# Recognition of a DUF1398 protein by a minibinder

The target was a DUF1398 domain-containing protein from Pseudomonadota: MDYRRGETTYYFANGSSIRHVFETDEALIAADFDAKLIQEAILAAQSGQVMYPLFKALTFQAGCIGYHVWISGKNVQYFGRLGESHTEKFPV

The starting design was a 94-residue minibinder: MFSEKEKEEIRKILEEILKLYEDYKAEVKDDEIDEEFFELMRKVKEKIEKLPEELREKYERAKNWAYSMYDEFFAKDIAMLLIVAINSLLEEVN

This is the structural model for those sequences.
Amino acid sequence: MDYRRGETTYYFANGSSIRHVFETDEALIAADFDAKLIQEAILAAQSGQVMYPLFKALTFQAGCIGYHVWISGKNVQYFGRLGESHTEKFPV
Amino acid sequence: MFSEKEKEEIRKILEEILKLYEDYKAEVKDDEIDEEFFELMRKVKEKIEKLPEELREKYERAKNWAYSMYDEFFAKDIAMLLIVAINSLLEEVN
């Protein structure tokens, strides 16, 4: 079984999309999905307390295997192995 | 809160920033953060500092968030998110 360790997809108003897949060690991703931990990581990131390497590690600890960036919808959908999801609006 | 004169000045600044990001995204072949990206961010910072504090704070939150989402090797992705942020600020002013 090949778990995705990280994924970003941008969806544009014209229907096009761009997908980036990150490689990572799947052993670092928690078994359970925890939306509260994701929210805490996002708030820390917006305040400048957390940068990319730590943010990625925090989302793994929350059971997040990737996220979809919805440009027209101005939101990010973080998701887990079982199809769990947590959606956050862009901070603007 | 903003007068029509202030809104016009803010729009001009935001449009200048948007052009900087769009030109960078259109011309850069690599997604890696490099001297061109640092120069871009320096130019953007100069313009951001001319904005009212409320808008500067919103931009800074978006910038911090964009930098948390992407490895430093994804400068074009960061620029794309910041284009969205600038457009959102323009919508607030318009």
């Amino acid at each position: 079984m090949d778990y995705r360790r990280g994924e970003t997809t941008y969806y544009f108003a014209n229907g096009s999309s761009i997908r980036h897949v990150f490689e990572t060690d799947e052993a670092l991703i928690a078994a359970d999905f925890d939306a509260k931990l994701i929210q805490e990581a996002i708030l820390a990131a917006q305040s400048g307390q957390v940068m990319y390497p730590l943010f990625k590690a925090l989302t793994f600890q929350a059971g997040c295997i990737g996220y979809h960036v919805w440009i027209s919808g101005k939101n990010v959908q973080y998701f887990g192995r079982l199809g769990e999801s947590h959606t956050e609006k862009f901070p603007v | 809160m903003f007068s029509e004169k202030e809104k016009e000045e803010i729009r001009k600044i935001l449009e200048e920033i948007l052009k900087l990001y769009e030109d960078y995204k259109a011309e850069v072949k690599d997604d890696e953060i490099d001297e061109e990206f640092f120069e871009l961010m320096r130019k953007v910072k100069e313009k951001i500092e001319k904005l009212p504090e409320e808008l500067r704070e919103k931009y800074e939150r978006a910038k911090n968030w964009a930098y948390s989402m992407y490895d430093e090797f994804f400068a074009k992705d960061i620029a794309m998110l910041l284009i969205v942020a600038i457009n959102s600020l323009l919508e607030e002013v318009n």

The site combined a helical edge of the target around Gln46 and Phe55, a strand surface bearing Tyr10, His20, Tyr67 and Val76, and a tail ending in Phe90, Pro91 and Val92. The binder met it with helix 3, helix 4 and the loop between them. All structures and changes in binding described here came from computation, not measurement. Each mutant was made from, and compared with, the incumbent, the best design up to that point.

## Helix 3 and the target's helical edge

The R61E+A62V+Y67F+D77N mutant was predicted to bind more weakly than the starting design. The binder's Arg61, Ala62 and Tyr67 had only grazed the target, whereas its Asp77 had lain against target Tyr10 and hydrogen-bonded to His20. The mutant could not be placed reliably on the target, so its contacts were unknown and no single mutation could be blamed.

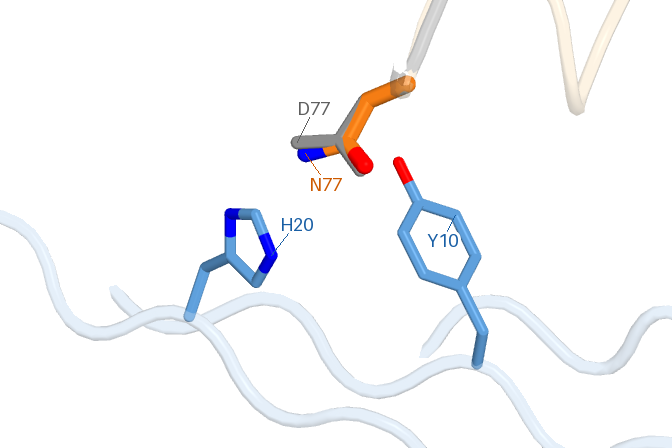
D77N near target Tyr10 and His20, with the mutant laid onto the earlier pose; in the close-ups, old side chains are gray, new ones orange and target residues blue. Only one of the repeated predictions is pictured each time, with dashes for its possible hydrogen bonds; the discussion ignores those that don't recur across predictions.

With R61E alone, predicted recognition of the target was poorer, and again no dependable binding arrangement emerged. The faint contacts of binder Arg61 with target Gln46 and Pro91 did not explain this. Reversing the charge may have disturbed the electrostatics of the approach, or the binder itself. The starting design was kept.

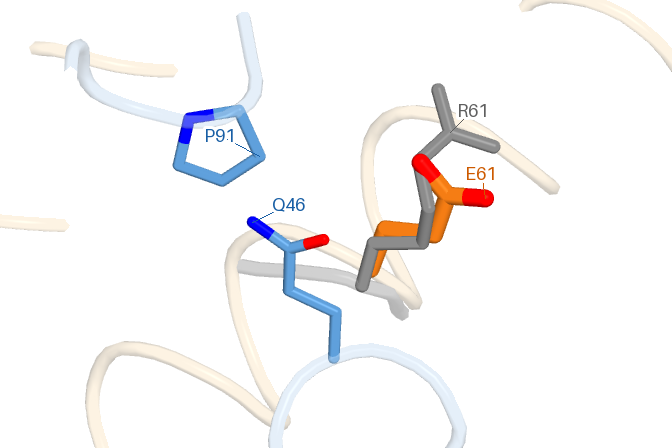
R61E beside target Gln46 and Pro91.

Introducing W65M increased the binder's predicted affinity. Its tryptophan had rested on target Gln46, Val76, Phe90 and Pro91; methionine kept Gln46 but turned toward Ile42, Ala45 and Phe55. A flexible, unbranched side chain probably fitted this greasy helical surface better than a rigid indole could. Binder Arg61 also settled against target Pro91, and binder Asp77 gained a hydrogen bond to target Tyr10. This mutant became the incumbent.

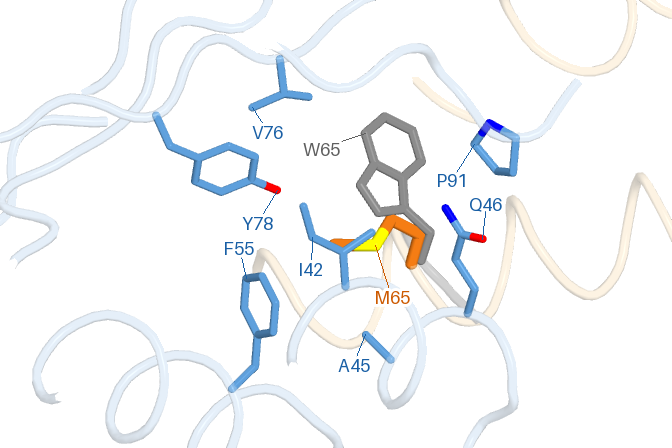
W65M among target Ile42, Ala45, Gln46, Phe55, Val76 and Pro91.

## The connecting loop and its flanks

The computed verdict on Y70F was that binding held steady, and the incumbent stayed. Binder Tyr70 had touched target Met1 and Tyr10, hydrogen-bonding to the latter. Phenylalanine lay against Thr8 and Tyr10 without that bond, while binder Phe74 lost touch with target Phe22. The hydroxyl apparently added little, as is common when water can offer an equivalent bond.

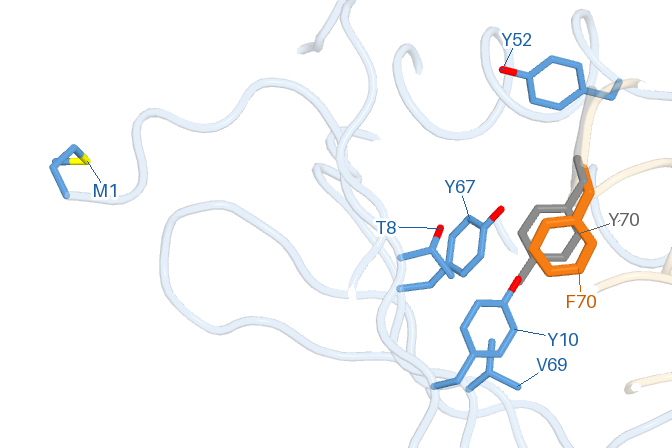
Y70F with target Met1, Thr8, Tyr10 and Val69.

E60K+M65W+F74Y+M80R was predicted to reduce affinity and was discarded. Binder position 60 remained peripheral, and the restored Trp65 returned to target Val76, Phe90 and Pro91, abandoning Ile42, Ala45 and Phe55. Binder Tyr74 and Arg80 found no stable partners, where their predecessors had touched target Phe22 and the Tyr10–Phe12 pair, respectively. Undoing W65M probably contributed, and a charge at 80 would suit an aromatic patch less obviously than methionine, but the effects could not be separated.

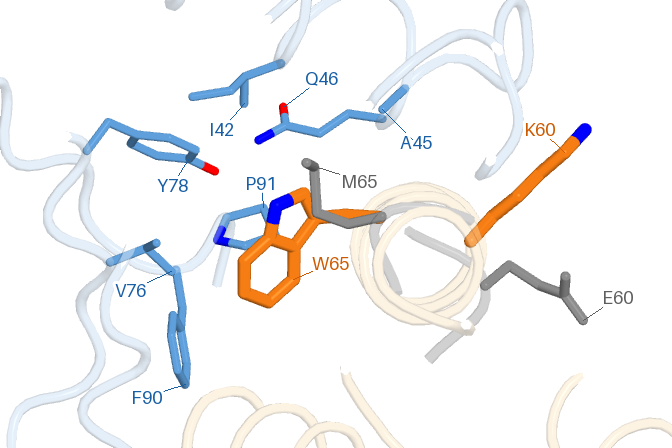
M65W and E60K, with target Ile42, Gln46, Val76, Phe90 and Pro91.

The D77L mutant and the incumbent were predicted to bind about equally, so the mutation was not kept. Binder Asp77 had hydrogen-bonded to target Tyr10 and His20; leucine instead made nonpolar contact with Tyr10 and Phe12. The backbone of binder Met69 gained a bond to target Tyr10, while binder Tyr70 lost one and helix 3 shed some packing. Gains and losses seem to have cancelled.

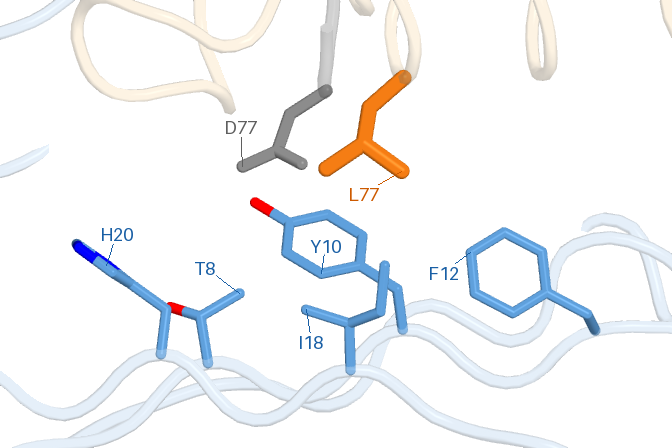
D77L facing target Tyr10, Phe12 and His20.

In the S68A+Y70F+F74M+L81M mutant, predicted recognition was far better, and all four mutations were carried forward. Binder Ala68 kept the serine's contacts with target Met51 and Phe55, though not Ala45. Binder Phe70 stayed on target Tyr10, Met74 moved there from Phe22, and Met81 lay on target Phe90 as leucine had. Binder Asp77 let go of Tyr10.

Alanine favors helices and spares the cost of burying a hydroxyl, and methionines adapt to uneven surfaces, so several causes were plausible. Y70F alone had been neutral, which pointed to the other mutations or to the combination, without singling out any one.

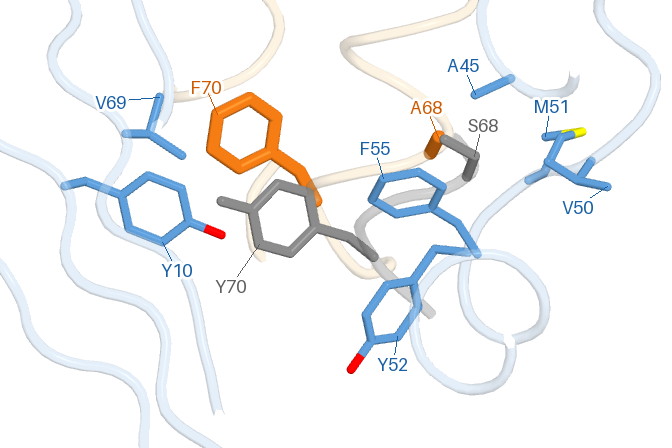
S68A and Y70F with target Tyr10, Ala45, Met51, Phe55 and Val69.

## The strand surface and the helices over it

Introducing M69I raised predicted affinity and produced a new incumbent. Both residues at binder position 69 made backbone hydrogen bonds to target Tyr10 and Tyr67 and packed against Tyr67. Isoleucine, however, exchanged target Val76 for Phe55 and Val69. Its compact, branched side chain probably filled the space between the target's helix and strands more snugly. Along helix 4, binder Val84 regained target Ile71 and binder Ala85 regained target Val92.

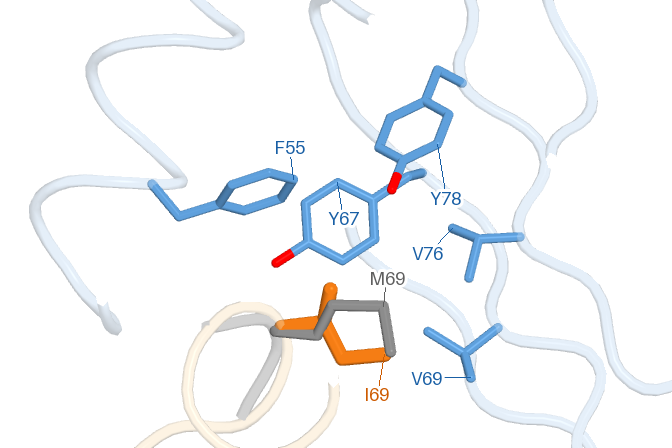
M69I among target Phe55, Tyr67, Val69 and Val76.

For R61S+M74L+V84N+A85L, the predicted verdict was much worse binding, and the mutant was dropped. Binder Ser61 kept target Pro91 but lost Gln46, while binder Leu74 preserved the contacts with target Tyr10 and His20. Binder Val84 had fitted against target Ile71 and Lys74, but asparagine scarcely reached Ile71. Binder Leu85 still met target Val92, although neighboring Ser88 no longer packed there. A polar amide at a nonpolar contact and crowding at 85 were both possible causes, neither isolated here.

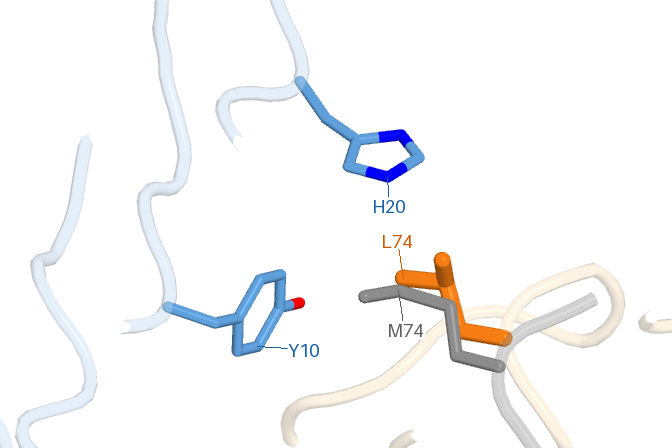
M74L against target Tyr10 and His20.

K58G+R61Q+I69A+F70Y was predicted to reduce affinity sharply, leaving the incumbent in place. No trustworthy complex was obtained. Binder Lys58 had been marginal, but Arg61 had rested on target Gln46 and Pro91, and Phe70 on Tyr10 and Val69. Alanine at binder position 69 would be too small to span target Phe55, Tyr67 and Val69, and glycine at 58 could loosen helix 3, though both explanations remained conjecture.

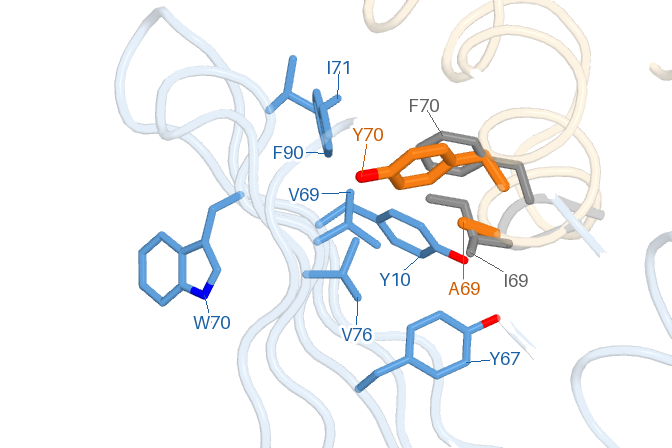
I69A and F70Y near target Tyr10, Tyr67 and Val69, with the mutant laid onto the earlier pose.

## The target's tail and the rim

The E91K mutant was predicted to bind much as the incumbent did and was not adopted. Binder Glu91 had formed a salt bridge with target Lys74 in the starting design, but by now only brushed it. Lysine made no lasting contact, so the charge reversal apparently had little to disrupt.

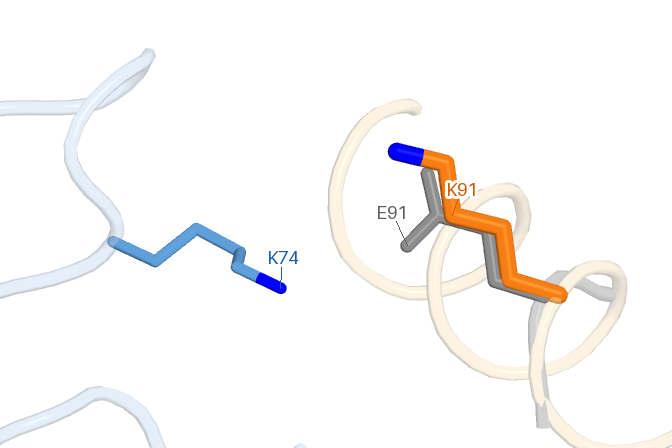
E91K near target Lys74.

In the A85F mutant, predicted recognition was poorer, and alanine was retained. The binder's phenylalanine touched target Val92 just as alanine had. Binder Met65 picked up target Pro91, but binder Ser88 lost its packing on Val92, as it had in the mutant containing Leu85. A bulky residue here may have pushed the target's tail away from helix 4.

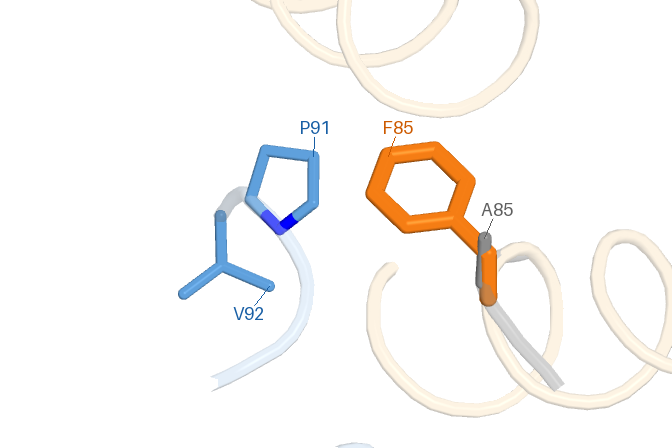
A85F beside target Pro91 and Val92.

Introducing E60D left predicted affinity essentially unchanged, and it was not carried forward. Either acid at binder position 60 only skimmed target Gln46, so shortening the side chain altered little at the interface.

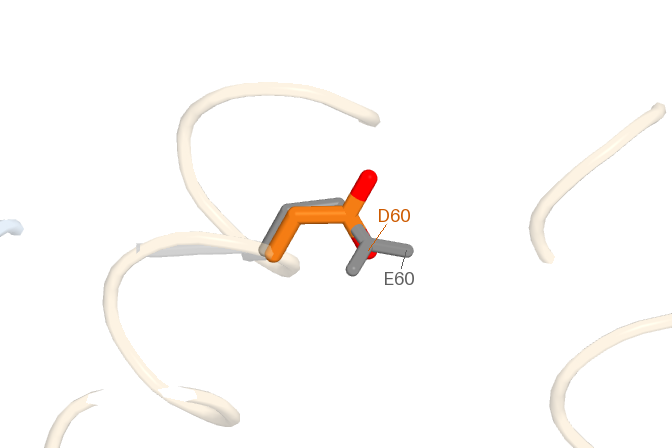
E60D, with no target residue close enough to be drawn.

## The end of helix 3 and the turn

The computed verdict on Y67L was steady binding, with no change of incumbent. Like binder Tyr67, leucine leaned on target Met51 and made a backbone-to-backbone hydrogen bond with Tyr52. That bond required no particular side chain, and the aromatic ring appeared dispensable. Target Ile71 traded contact with binder Met80 for contact with binder Phe70.

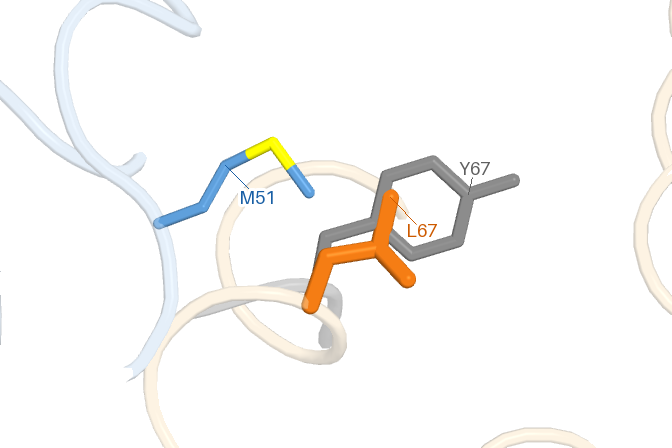
Y67L against target Met51.

M65W+A68S+I69Q+F70S was predicted to lower affinity greatly and was rejected. Binder Trp65 spread from target Ile42 across to the tail and hydrogen-bonded to Tyr78, but gave up Ala45 and Phe55. Binder Gln69 also bonded to target Tyr78, yet lost Val69 and the backbone bond to Tyr10. Binder Ser68 lost target Met51, and Ser70 hardly reached target Tyr10. The unmutated binder Tyr67 parted from target Met51 and Tyr52. Broader contact and new hydrogen bonds apparently could not replace a close nonpolar fit, although the blame could not be apportioned.

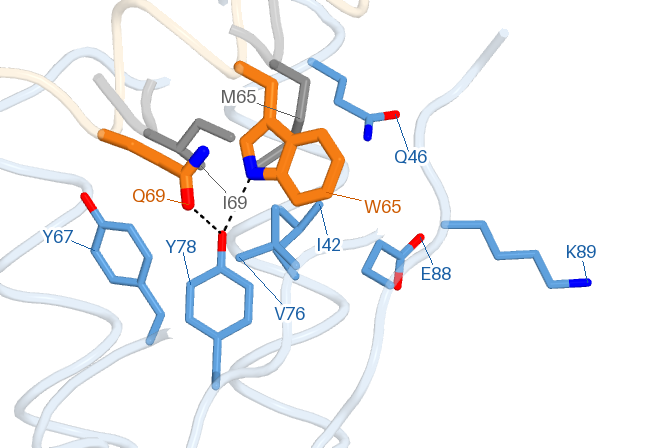
M65W and I69Q with target Ile42, Gln46, Tyr67, Val76 and Tyr78.

The D71P mutant and the incumbent were predicted to bind alike, so the aspartate stayed. Both residues at binder position 71 rested on target Tyr52. Binder Phe70 gained target Ile71 and binder Phe73 gained target His20, without evident benefit. The loop seemed to tolerate proline's restricted backbone and to need no charge here.

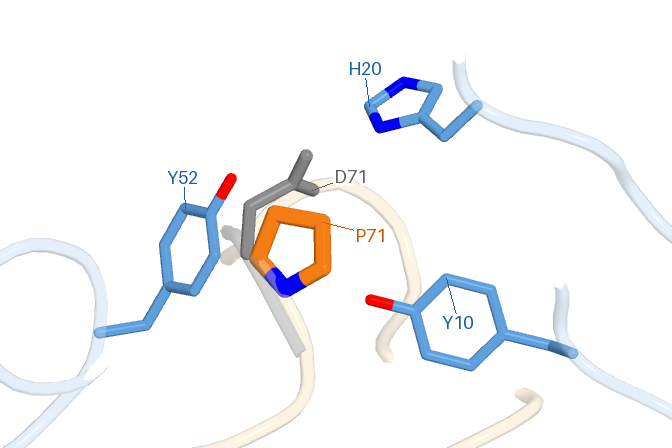
D71P with target Tyr10, His20 and Tyr52.

## What the target wants from a binder

The best design carried W65M+S68A+M69I+Y70F+F74M+L81M. Its interface was modelled with confidence, and it was predicted to bind far better than the start: MFSEKEKEEIRKILEEILKLYEDYKAEVKDDEIDEEFFELMRKVKEKIEKLPEELREKYERAKNMAYAIFDEFMAKDIAMMLIVAINSLLEEVN

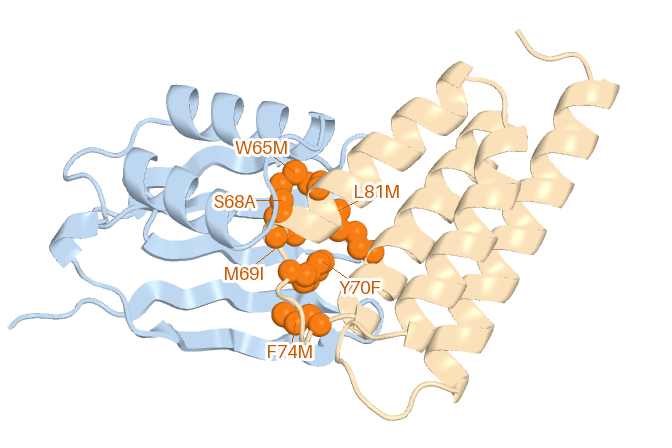
The final complex, with the target pale blue, the binder pale orange and side chains that differ from the start as orange spheres.

The predictions favored a closely fitted, nonpolar end of helix 3. The clearest preferences were methionine at binder position 65, against target Ile42, Ala45, Gln46 and Phe55, and isoleucine at 69, against target Phe55, Tyr67 and Val69. Binder Ala68, Phe70, Met74 and Met81 were favored as a group, covering target Met51, Phe55, Tyr10, His20 and Phe90. Helix 4 fared best with a small residue at 85 and, less certainly, a nonpolar one at 84.

Hydrogen bonds held this packing in register, running from binder Asn64 to the backbone of target Gln46, from the binder's backbone at 67 and 69 to target Tyr52, Tyr10 and Tyr67, and from binder Ser88 to target Lys74. Binder positions 60, 67, 71, 77 and 91 each tolerated the single substitution tried. The predictions argued against glutamate in place of binder Arg61, tryptophan at 65 and a bulky ring at 85, and, on the evidence of combined mutations only, against shrinking the side chains at 69 and 70 or making them polar.